# Editing a minibinder against a HicB family antitoxin

The target is a type II toxin-antitoxin system HicB family antitoxin from Synechococcales: MAEWLVNLQVEQLPEGCYLATCASIPGLVAQGRTLTETLEIARDVARELHEARLERGEREAPPALAQSFELPVVLSA

The starting binder has 94 residues: QLRRYQFRLNRDMQKYFARLLAEHNEFSDEEMQKAKIKFVPKLLEAYRKAEDMDREEAKELFFEVFRDALSNYKFYIDESEVDKALEEIDEALQ

Structure prediction before any mutation:
């Protein structure tokens, strides 16, 4: 079970929903009513896309995690 | 309760839509991106309409939107694949 980081581009839509995309994962598009929900959905979608690539034999080693790094997290009240 | 159920619907619609497209290598990365972006406003409209619906009504609305969105790709994605995806979603929502 390997873990790696991806960078999401997130924008807030005029109606107050969030849209997440990812340049390094073509086809990753996720939306939700809160940032937390959008990130959860983006992770699920990214997993589906990754699994589909593995099933097609498109195996790329993900970048290894650095020994130390900064990681922003989303908090909600 | 109802809001959590609607979140699960919205999440699963996006998750399975992505899975179906990704399973078909006939779609270029650009075509997959375009299809998913076109799906977004349809889901947001359904999410808004579902605010006043019970669980079964909301599920039927989201399933209709999902089928309609995928009907544009029936040359590549057979209706039986769409049916199977919705069956899996329905089972997960139990």

The target's site combines a strand running from Val29 to Gly32, its neighbouring strand and loops, and a helix bearing acidic Glu37, Glu40, Asp44 and Glu48 alongside nonpolar Ile41. The binder's first helix lies mainly along that helix and reaches target Gln31, while its second covers the strands and loops.

All structures and changes in binding come from computation, and none is confirmed by measurement. Each design edits the reference, meaning the best design so far. Residues belong to the binder unless marked as the target's.

## Design 1

With Gln33 to Leu, Leu44 to Ala and Glu51 to Asp, interaction with the target is predicted to be essentially unaffected. Leu33 gives up a hydrogen bond to the backbone of target Gly27. Ala44 loses target Cys17 but still rests on target Gln31, and Asp51 preserves the salt bridge to target Arg33. Arg11's salt bridge to target Glu40 also disappears, so the lost contacts seem dispensable. The starting binder remains the reference.

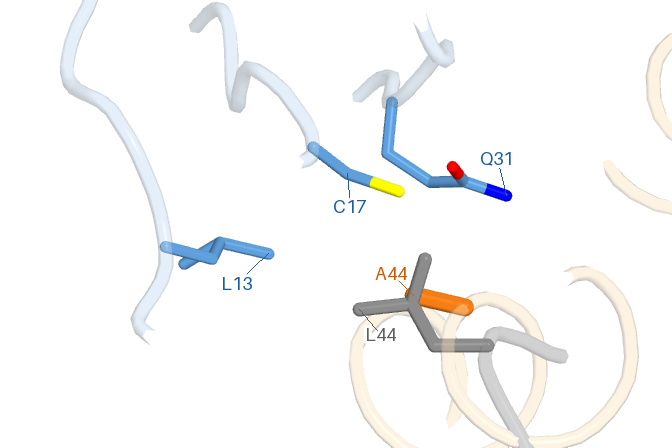
Leu44 to Ala near target Leu13, Cys17 and Gln31, with the old side chain gray, the new one orange and target residues blue. Throughout, dashed lines are the polar contacts of just the one model drawn; the text counts only contacts that most of the models share.

## Design 2

Arg19 to Asn with Asp29 to Thr gives a predicted loss in affinity. Neutral Asn19 replaces the salt bridge to target Glu48 with a hydrogen bond, Thr29 leaves target Pro26, and Asn10 loses its bond to target Gln31. Removing a positive charge opposite the acidic helix is a plausible cause, though neither edit is tested alone. Both are dropped.

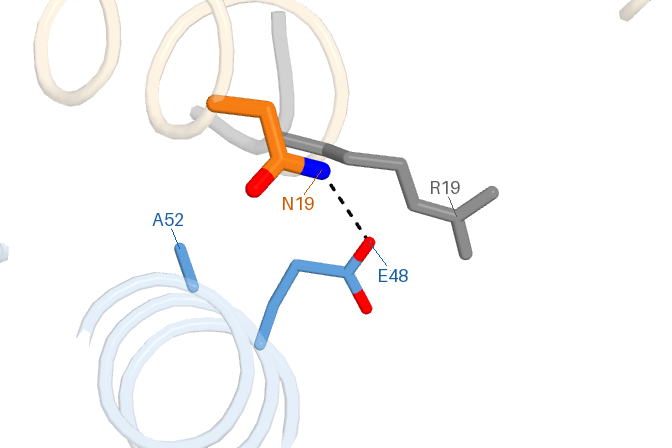
Arg19 to Asn near target Glu48 and Ala52.

## Design 3

Following Arg11 to Glu and Gln14 to His, the binder is expected to bind far more weakly, and it has no reliable placement on the target. In the reference, Arg11 pairs with target Glu40, while Gln14 hydrogen-bonds to the backbone of target Gln31 and lies against target Ile41. Glu11 would face like charges, and a histidine ring may not reproduce the amide's bonding geometry. Neither edit is kept.

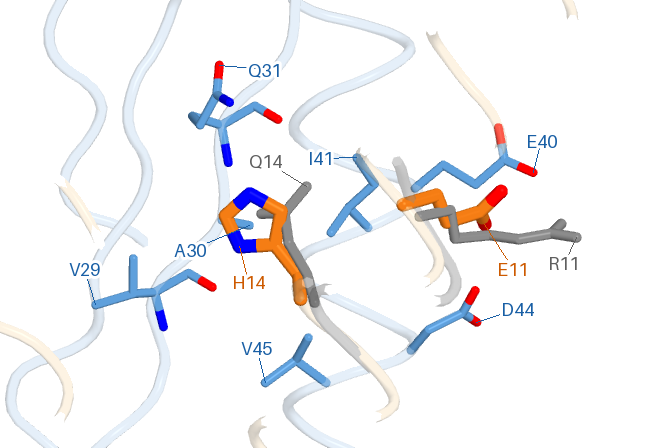
Gln14 to His and Arg11 to Glu near target Gln31, Glu40, Ile41 and Asp44.

## Design 4

In this model, Phe7 to Tyr, Leu43 to Phe and Tyr47 to Phe leave the binder no better or worse at binding. Tyr7 retains contact with target Glu37 and Ile41 and hydrogen-bonds to target Glu40, while Asn10 and Arg11 lose their polar links. Phe43 only grazes target Gln31, as leucine did, and Phe47 still lies against target Arg33. Keeping the aromatic rings probably preserves the fit. The reference stands.

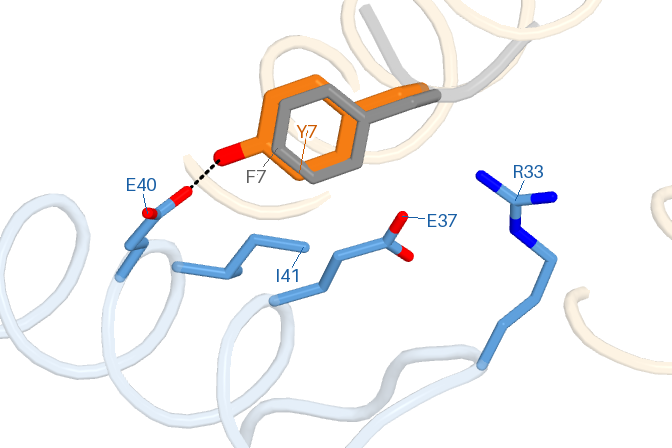
Phe7 to Tyr near target Arg33, Glu37, Glu40 and Ile41.

## Design 5

After Lys15 to Gln, Asp29 to Glu and Ile37 to Thr, the binder shows a computed loss in affinity relative to the reference. Gln15 keeps target Glu48 and adds target Asp44, but Glu29 only brushes target Pro26. Smaller, more polar Thr37 loses isoleucine's contact with target Val29, and that missing hydrophobic cover may explain the decline. The edits are discarded.

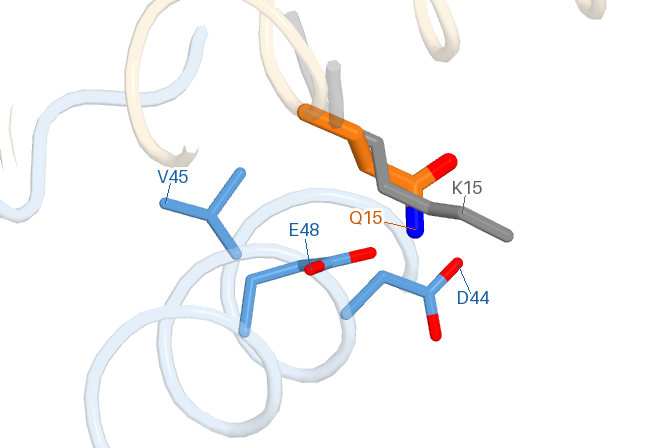
Lys15 to Gln near target Asp44, Val45 and Glu48.

## Design 6

With Arg11 to Tyr, Gln33 to Glu and Leu43 to Lys, the modelled grip is looser than before. Tyr11 trades the salt bridge to target Glu40 for a hydrogen bond to target Asp44, and Lys43 bonds to target Gln31. Glu33 and unedited Lys36 both lose their bonds to the backbone of target Gly27. The new bonds may not offset these losses and a more negative binder. The reference is unchanged.

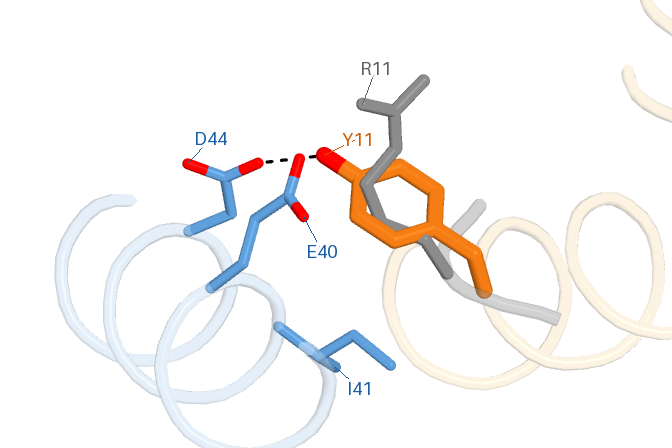
Arg11 to Tyr near target Glu40, Ile41 and Asp44.

## Design 7

Under Gln14 to Lys and Glu51 to Met, interaction is predicted to be strongly disfavoured, with no dependable bound structure. Lysine would put a charge where Gln14's neutral amide meets the target backbone beside target Ile41. Methionine cannot form Glu51's salt bridge to target Arg33. Either could contribute, and neither is retained.

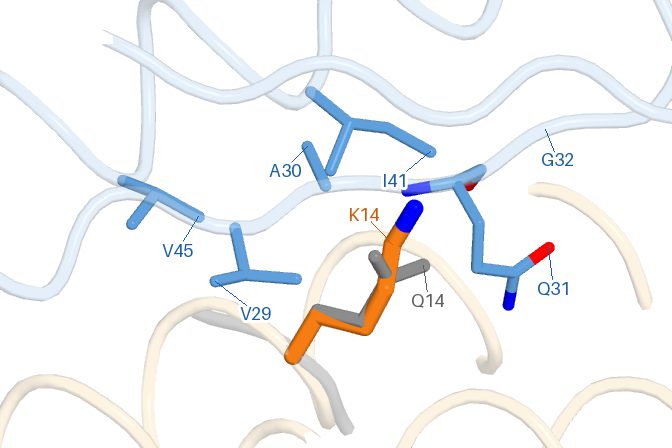
Gln14 to Lys, laid onto the earlier design's pose, near target Ala30, Gln31 and Ile41.

## Design 8

Arg11 to Ile, Gln33 to Tyr and Glu51 to Tyr bring a large predicted loss in affinity, leaving the binder's placement uncertain. The original side chains make salt bridges to target Glu40 and Arg33 and a hydrogen bond to target Gly27. Design 1 tolerates losing the Glu40 and Gly27 links, so the added bulk or the combined loss may be responsible. All are dropped.

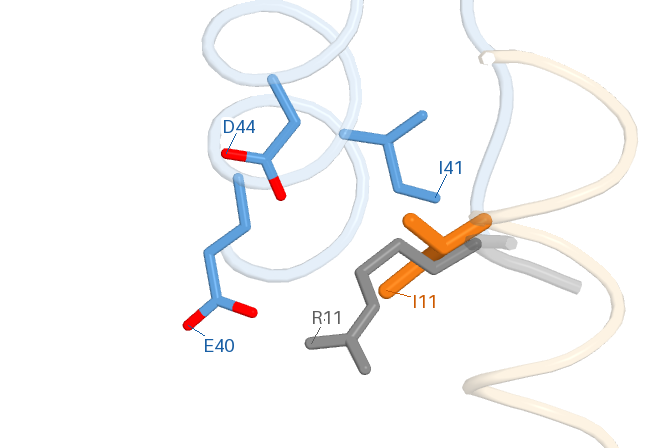
Arg11 to Ile near target Glu40, Ile41 and Asp44.

## Design 9

Following Lys15 to Tyr, Asp29 to Glu and Val40 to Phe, the binder is predicted to bind much more weakly, and no trustworthy complex emerges. Val40 normally fits against target Leu19 and Gln31, where a phenyl ring could hold the second helix away from the strands. The other edits alter contacts with target Glu48 and Pro26, so crowding is only one candidate. The reference stays.

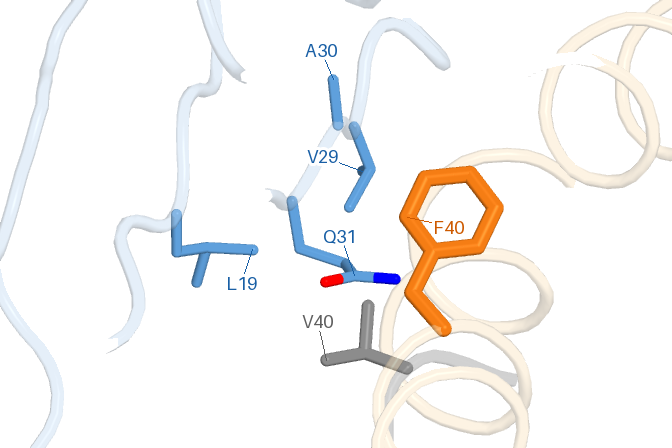
Val40 to Phe, laid onto the earlier design's pose, near target Leu19, Val29, Ala30 and Gln31.

## Design 10

In this model, Gln14 to Leu, Lys36 to Glu and Glu51 to Met leave the binder far worse at binding, without a credible docking position. Leucine's side chain cannot bond to the backbone of target Gln31, nor can glutamate donate Lys36's bond to target Gly27. The pairing with target Arg33 is removed too. The edits are set aside.

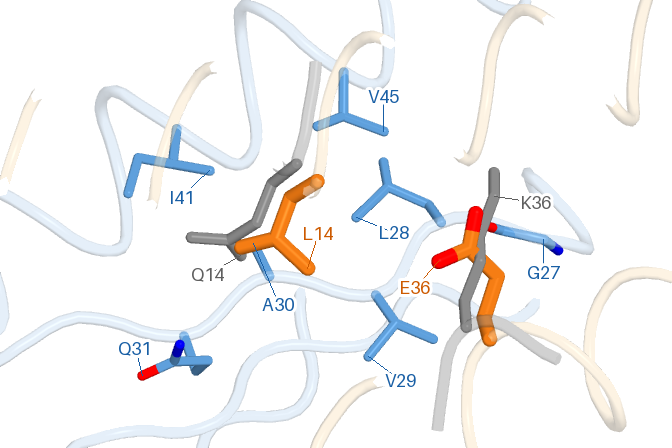
Gln14 to Leu and Lys36 to Glu near target Gly27, Val29, Gln31 and Ile41.

## Design 11

After Asn10 to Ala, Arg11 to Leu and Leu43 to Gly, predicted affinity falls far below the reference, and the bound arrangement is unresolved. The edits remove side chains that bond to target Gln31 and Glu40. Leu43 has little target contact to lose, but glycine may destabilise its helix. None is carried forward.

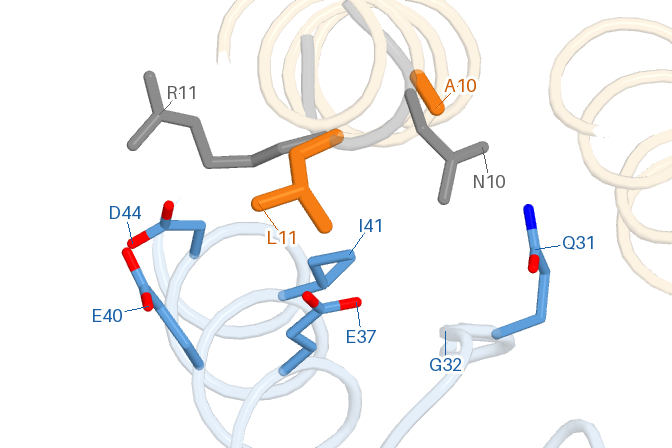
Arg11 to Leu and Asn10 to Ala, laid onto the earlier design's pose, near target Gln31, Glu40 and Ile41.

## Design 12

With Asn10 to Leu and Arg48 to Met, the computed grip is much looser, and the binder finds no convincing seat. Nonpolar replacements remove both the hydrogen bond to target Gln31 and the salt bridge to target Glu15. Design 4 loses that hydrogen bond harmlessly while keeping Asn10, so the residue's size and polarity may matter beyond a single bond. The reference holds.

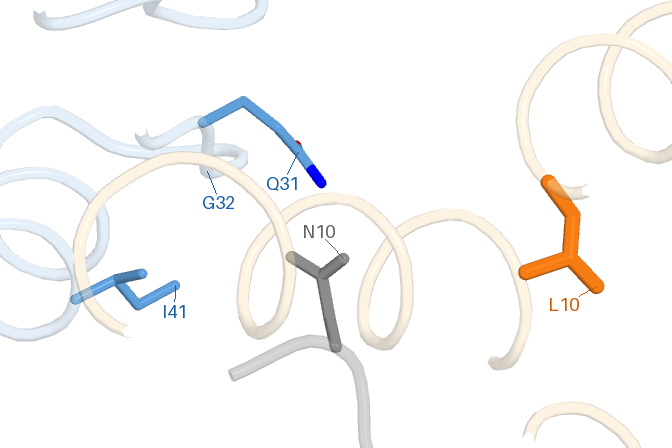
Asn10 to Leu, laid onto the earlier design's pose, near target Gln31, Gly32 and Ile41.

## Design 13

Under Phe7 to Leu, Arg19 to Gln and Gln33 to Arg, interaction is expected to be heavily disfavoured, with no reliable binding mode. Leucine lacks the flat ring that covers target Glu37, Glu40 and Ile41. Gln19 cannot form a salt bridge to target Glu48, and arginine at 33 brings extra length beside target Gly27. Their effects cannot be separated, and all are discarded.

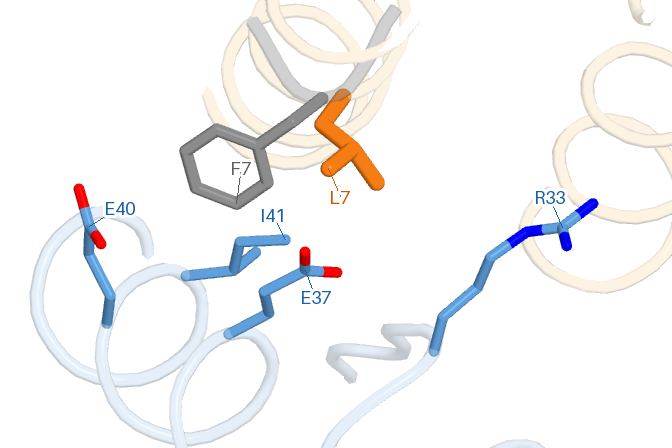
Phe7 to Leu, laid onto the earlier design's pose, near target Glu37, Glu40 and Ile41.

## Design 14

Lys15 to Val, Leu43 to Ile and Arg48 to Val give no appreciable change in predicted affinity. Val15 contacts target Asp44 as well as Glu48, and Ile43 settles against target Gln31. Val48 abandons the salt bridge to target Glu15. That bridge therefore looks expendable, which points toward Asn10 as the sensitive position in design 12. The starting binder is still the reference.

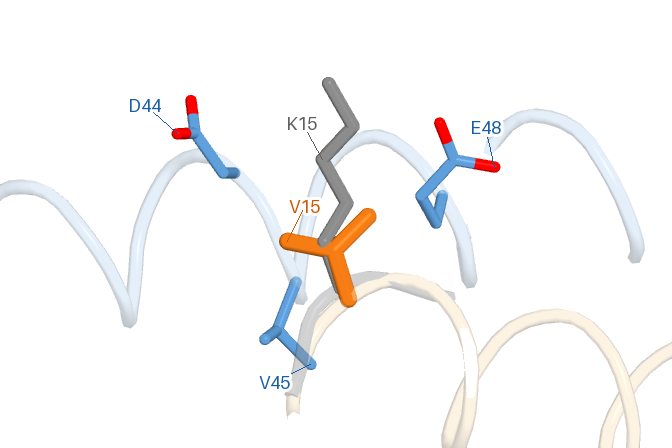
Lys15 to Val near target Asp44, Val45 and Glu48.

## Design 15

Following Gln14 to Phe and Arg19 to Asn, the binder is modelled to bind far more weakly, with no dependable placement. Phenylalanine replaces the amide bonded to target Gln31 with a bulky ring. Asn19 forfeits the charge pairing with target Glu48, but it also appears in the milder decline of design 2, so Phe14 is the likelier main cause. Neither is kept.

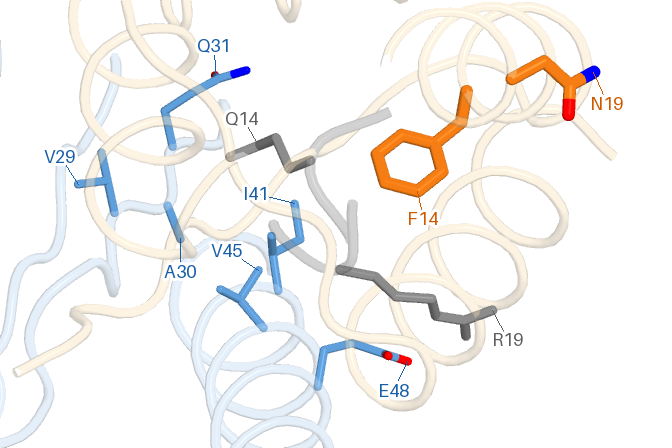
Gln14 to Phe and Arg19 to Asn, laid onto the earlier design's pose, near target Gln31, Ile41 and Glu48.

## Design 16

In this model, Glu23 to Lys and Lys36 to Thr leave the binder better at binding the target. Position 23 goes from no lasting contact to a light touch on target Ala52. Thr36 loses target Gly27, including the backbone hydrogen bond, but stays against target Val29. The contacts do not explain the gain well. A compact side chain may suit the strand, or removing an acid may help near the acidic helix. This design becomes the reference.

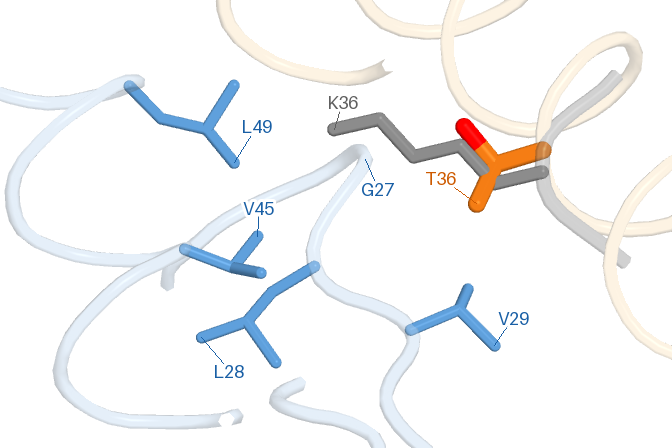
Lys36 to Thr near target Gly27, Leu28, Val29, Val45 and Leu49.

## Design 17

After Leu44 to Ala, Tyr47 to Arg and Arg48 to His, the binder shows a predicted gain in affinity over the reference. In that reference, Tyr47 touches target Gly32 and hydrogen-bonds to target Glu37 and, through backbone, to target Arg33. Arg47 bonds instead to target Gln31 while still lying against target Arg33. Ala44 sheds target Cys17 but keeps target Gln31, and position 48 has no stable contact before or after.

Ile37 and Val40 gain contacts with target Val29 and Ala30 respectively, although Gln6 and Asn25 lose target Arg33 and Arg56. The second helix may sit more snugly on the strand. Ala44 also appears in the neutral design 1, and no single edit can take the credit. All three enter the new reference.

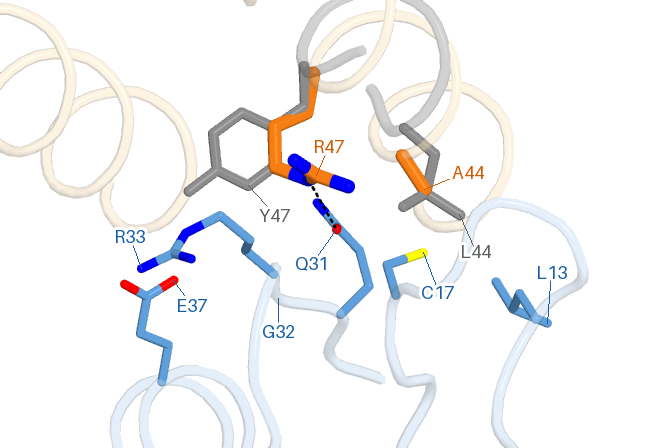
Tyr47 to Arg and Leu44 to Ala near target Cys17, Gln31, Arg33 and Glu37.

## Design 18

With Lys15 to Arg and Lys23 to Glu, the predicted grip is about as tight as before. Arg15 keeps target Asp44 and adds a salt bridge to target Glu48. Lys23 has no lasting contact in the reference, whereas the restored Glu23 sits near the like charge of target Glu55. The effects may cancel, or both may be small. Neither edit is adopted.

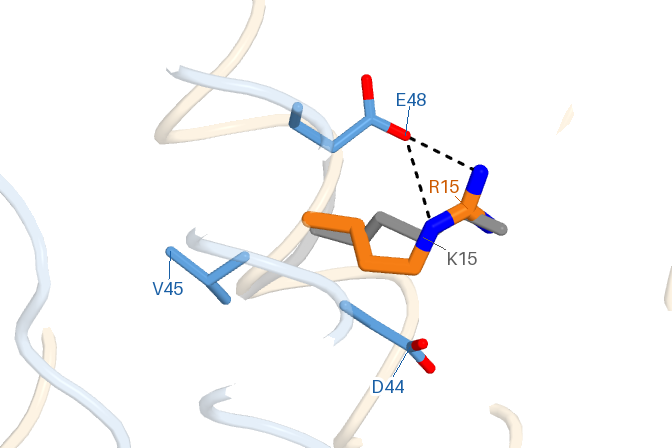
Lys15 to Arg near target Asp44, Val45 and Glu48.

## The final design and the target's preferences

The best binder is design 17: QLRRYQFRLNRDMQKYFARLLAKHNEFSDEEMQKATIKFVPKLAEARHKAEDMDREEAKELFFEVFRDALSNYKFYIDESEVDKALEEIDEALQ

It carries Glu23 to Lys, Lys36 to Thr, Leu44 to Ala, Tyr47 to Arg and Arg48 to His. It is predicted to bind far better than the starting binder, with a confidently modelled interface.

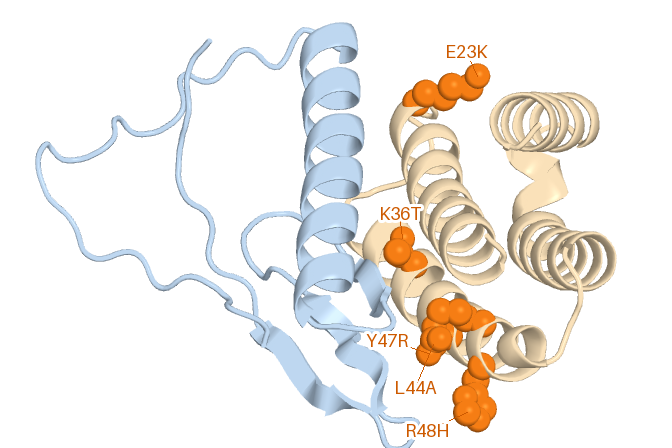
The whole final complex, with the target pale blue, the binder pale orange and side chains that differ from the start as orange spheres.

Since edits always come in groups, preferences at single positions are inferences. The predictions favour polar side chains around target Gln31: amides at 10 and 14, both bonding to its backbone in the final design, and Arg47 reaching it from the second helix. Every design replacing Asn10 or Gln14 fares far worse.

Along the target's helix, they favour an aromatic ring at 7 over target Ile41, Arg11 beside it, and Arg19 paired with target Glu48. Arg11's own salt bridge appears optional. Over the strand, they favour compact side chains: Thr36, nonpolar Ile37 and Val40, and Ala44. Asp29 is best left against target Pro26, while positions 15, 43 and 48 accept some variety.

The predictions argue against stripping the amides at 10 and 14, placing a large ring at 14 or 40, and neutralising or reversing the arginines that face the target's acidic helix.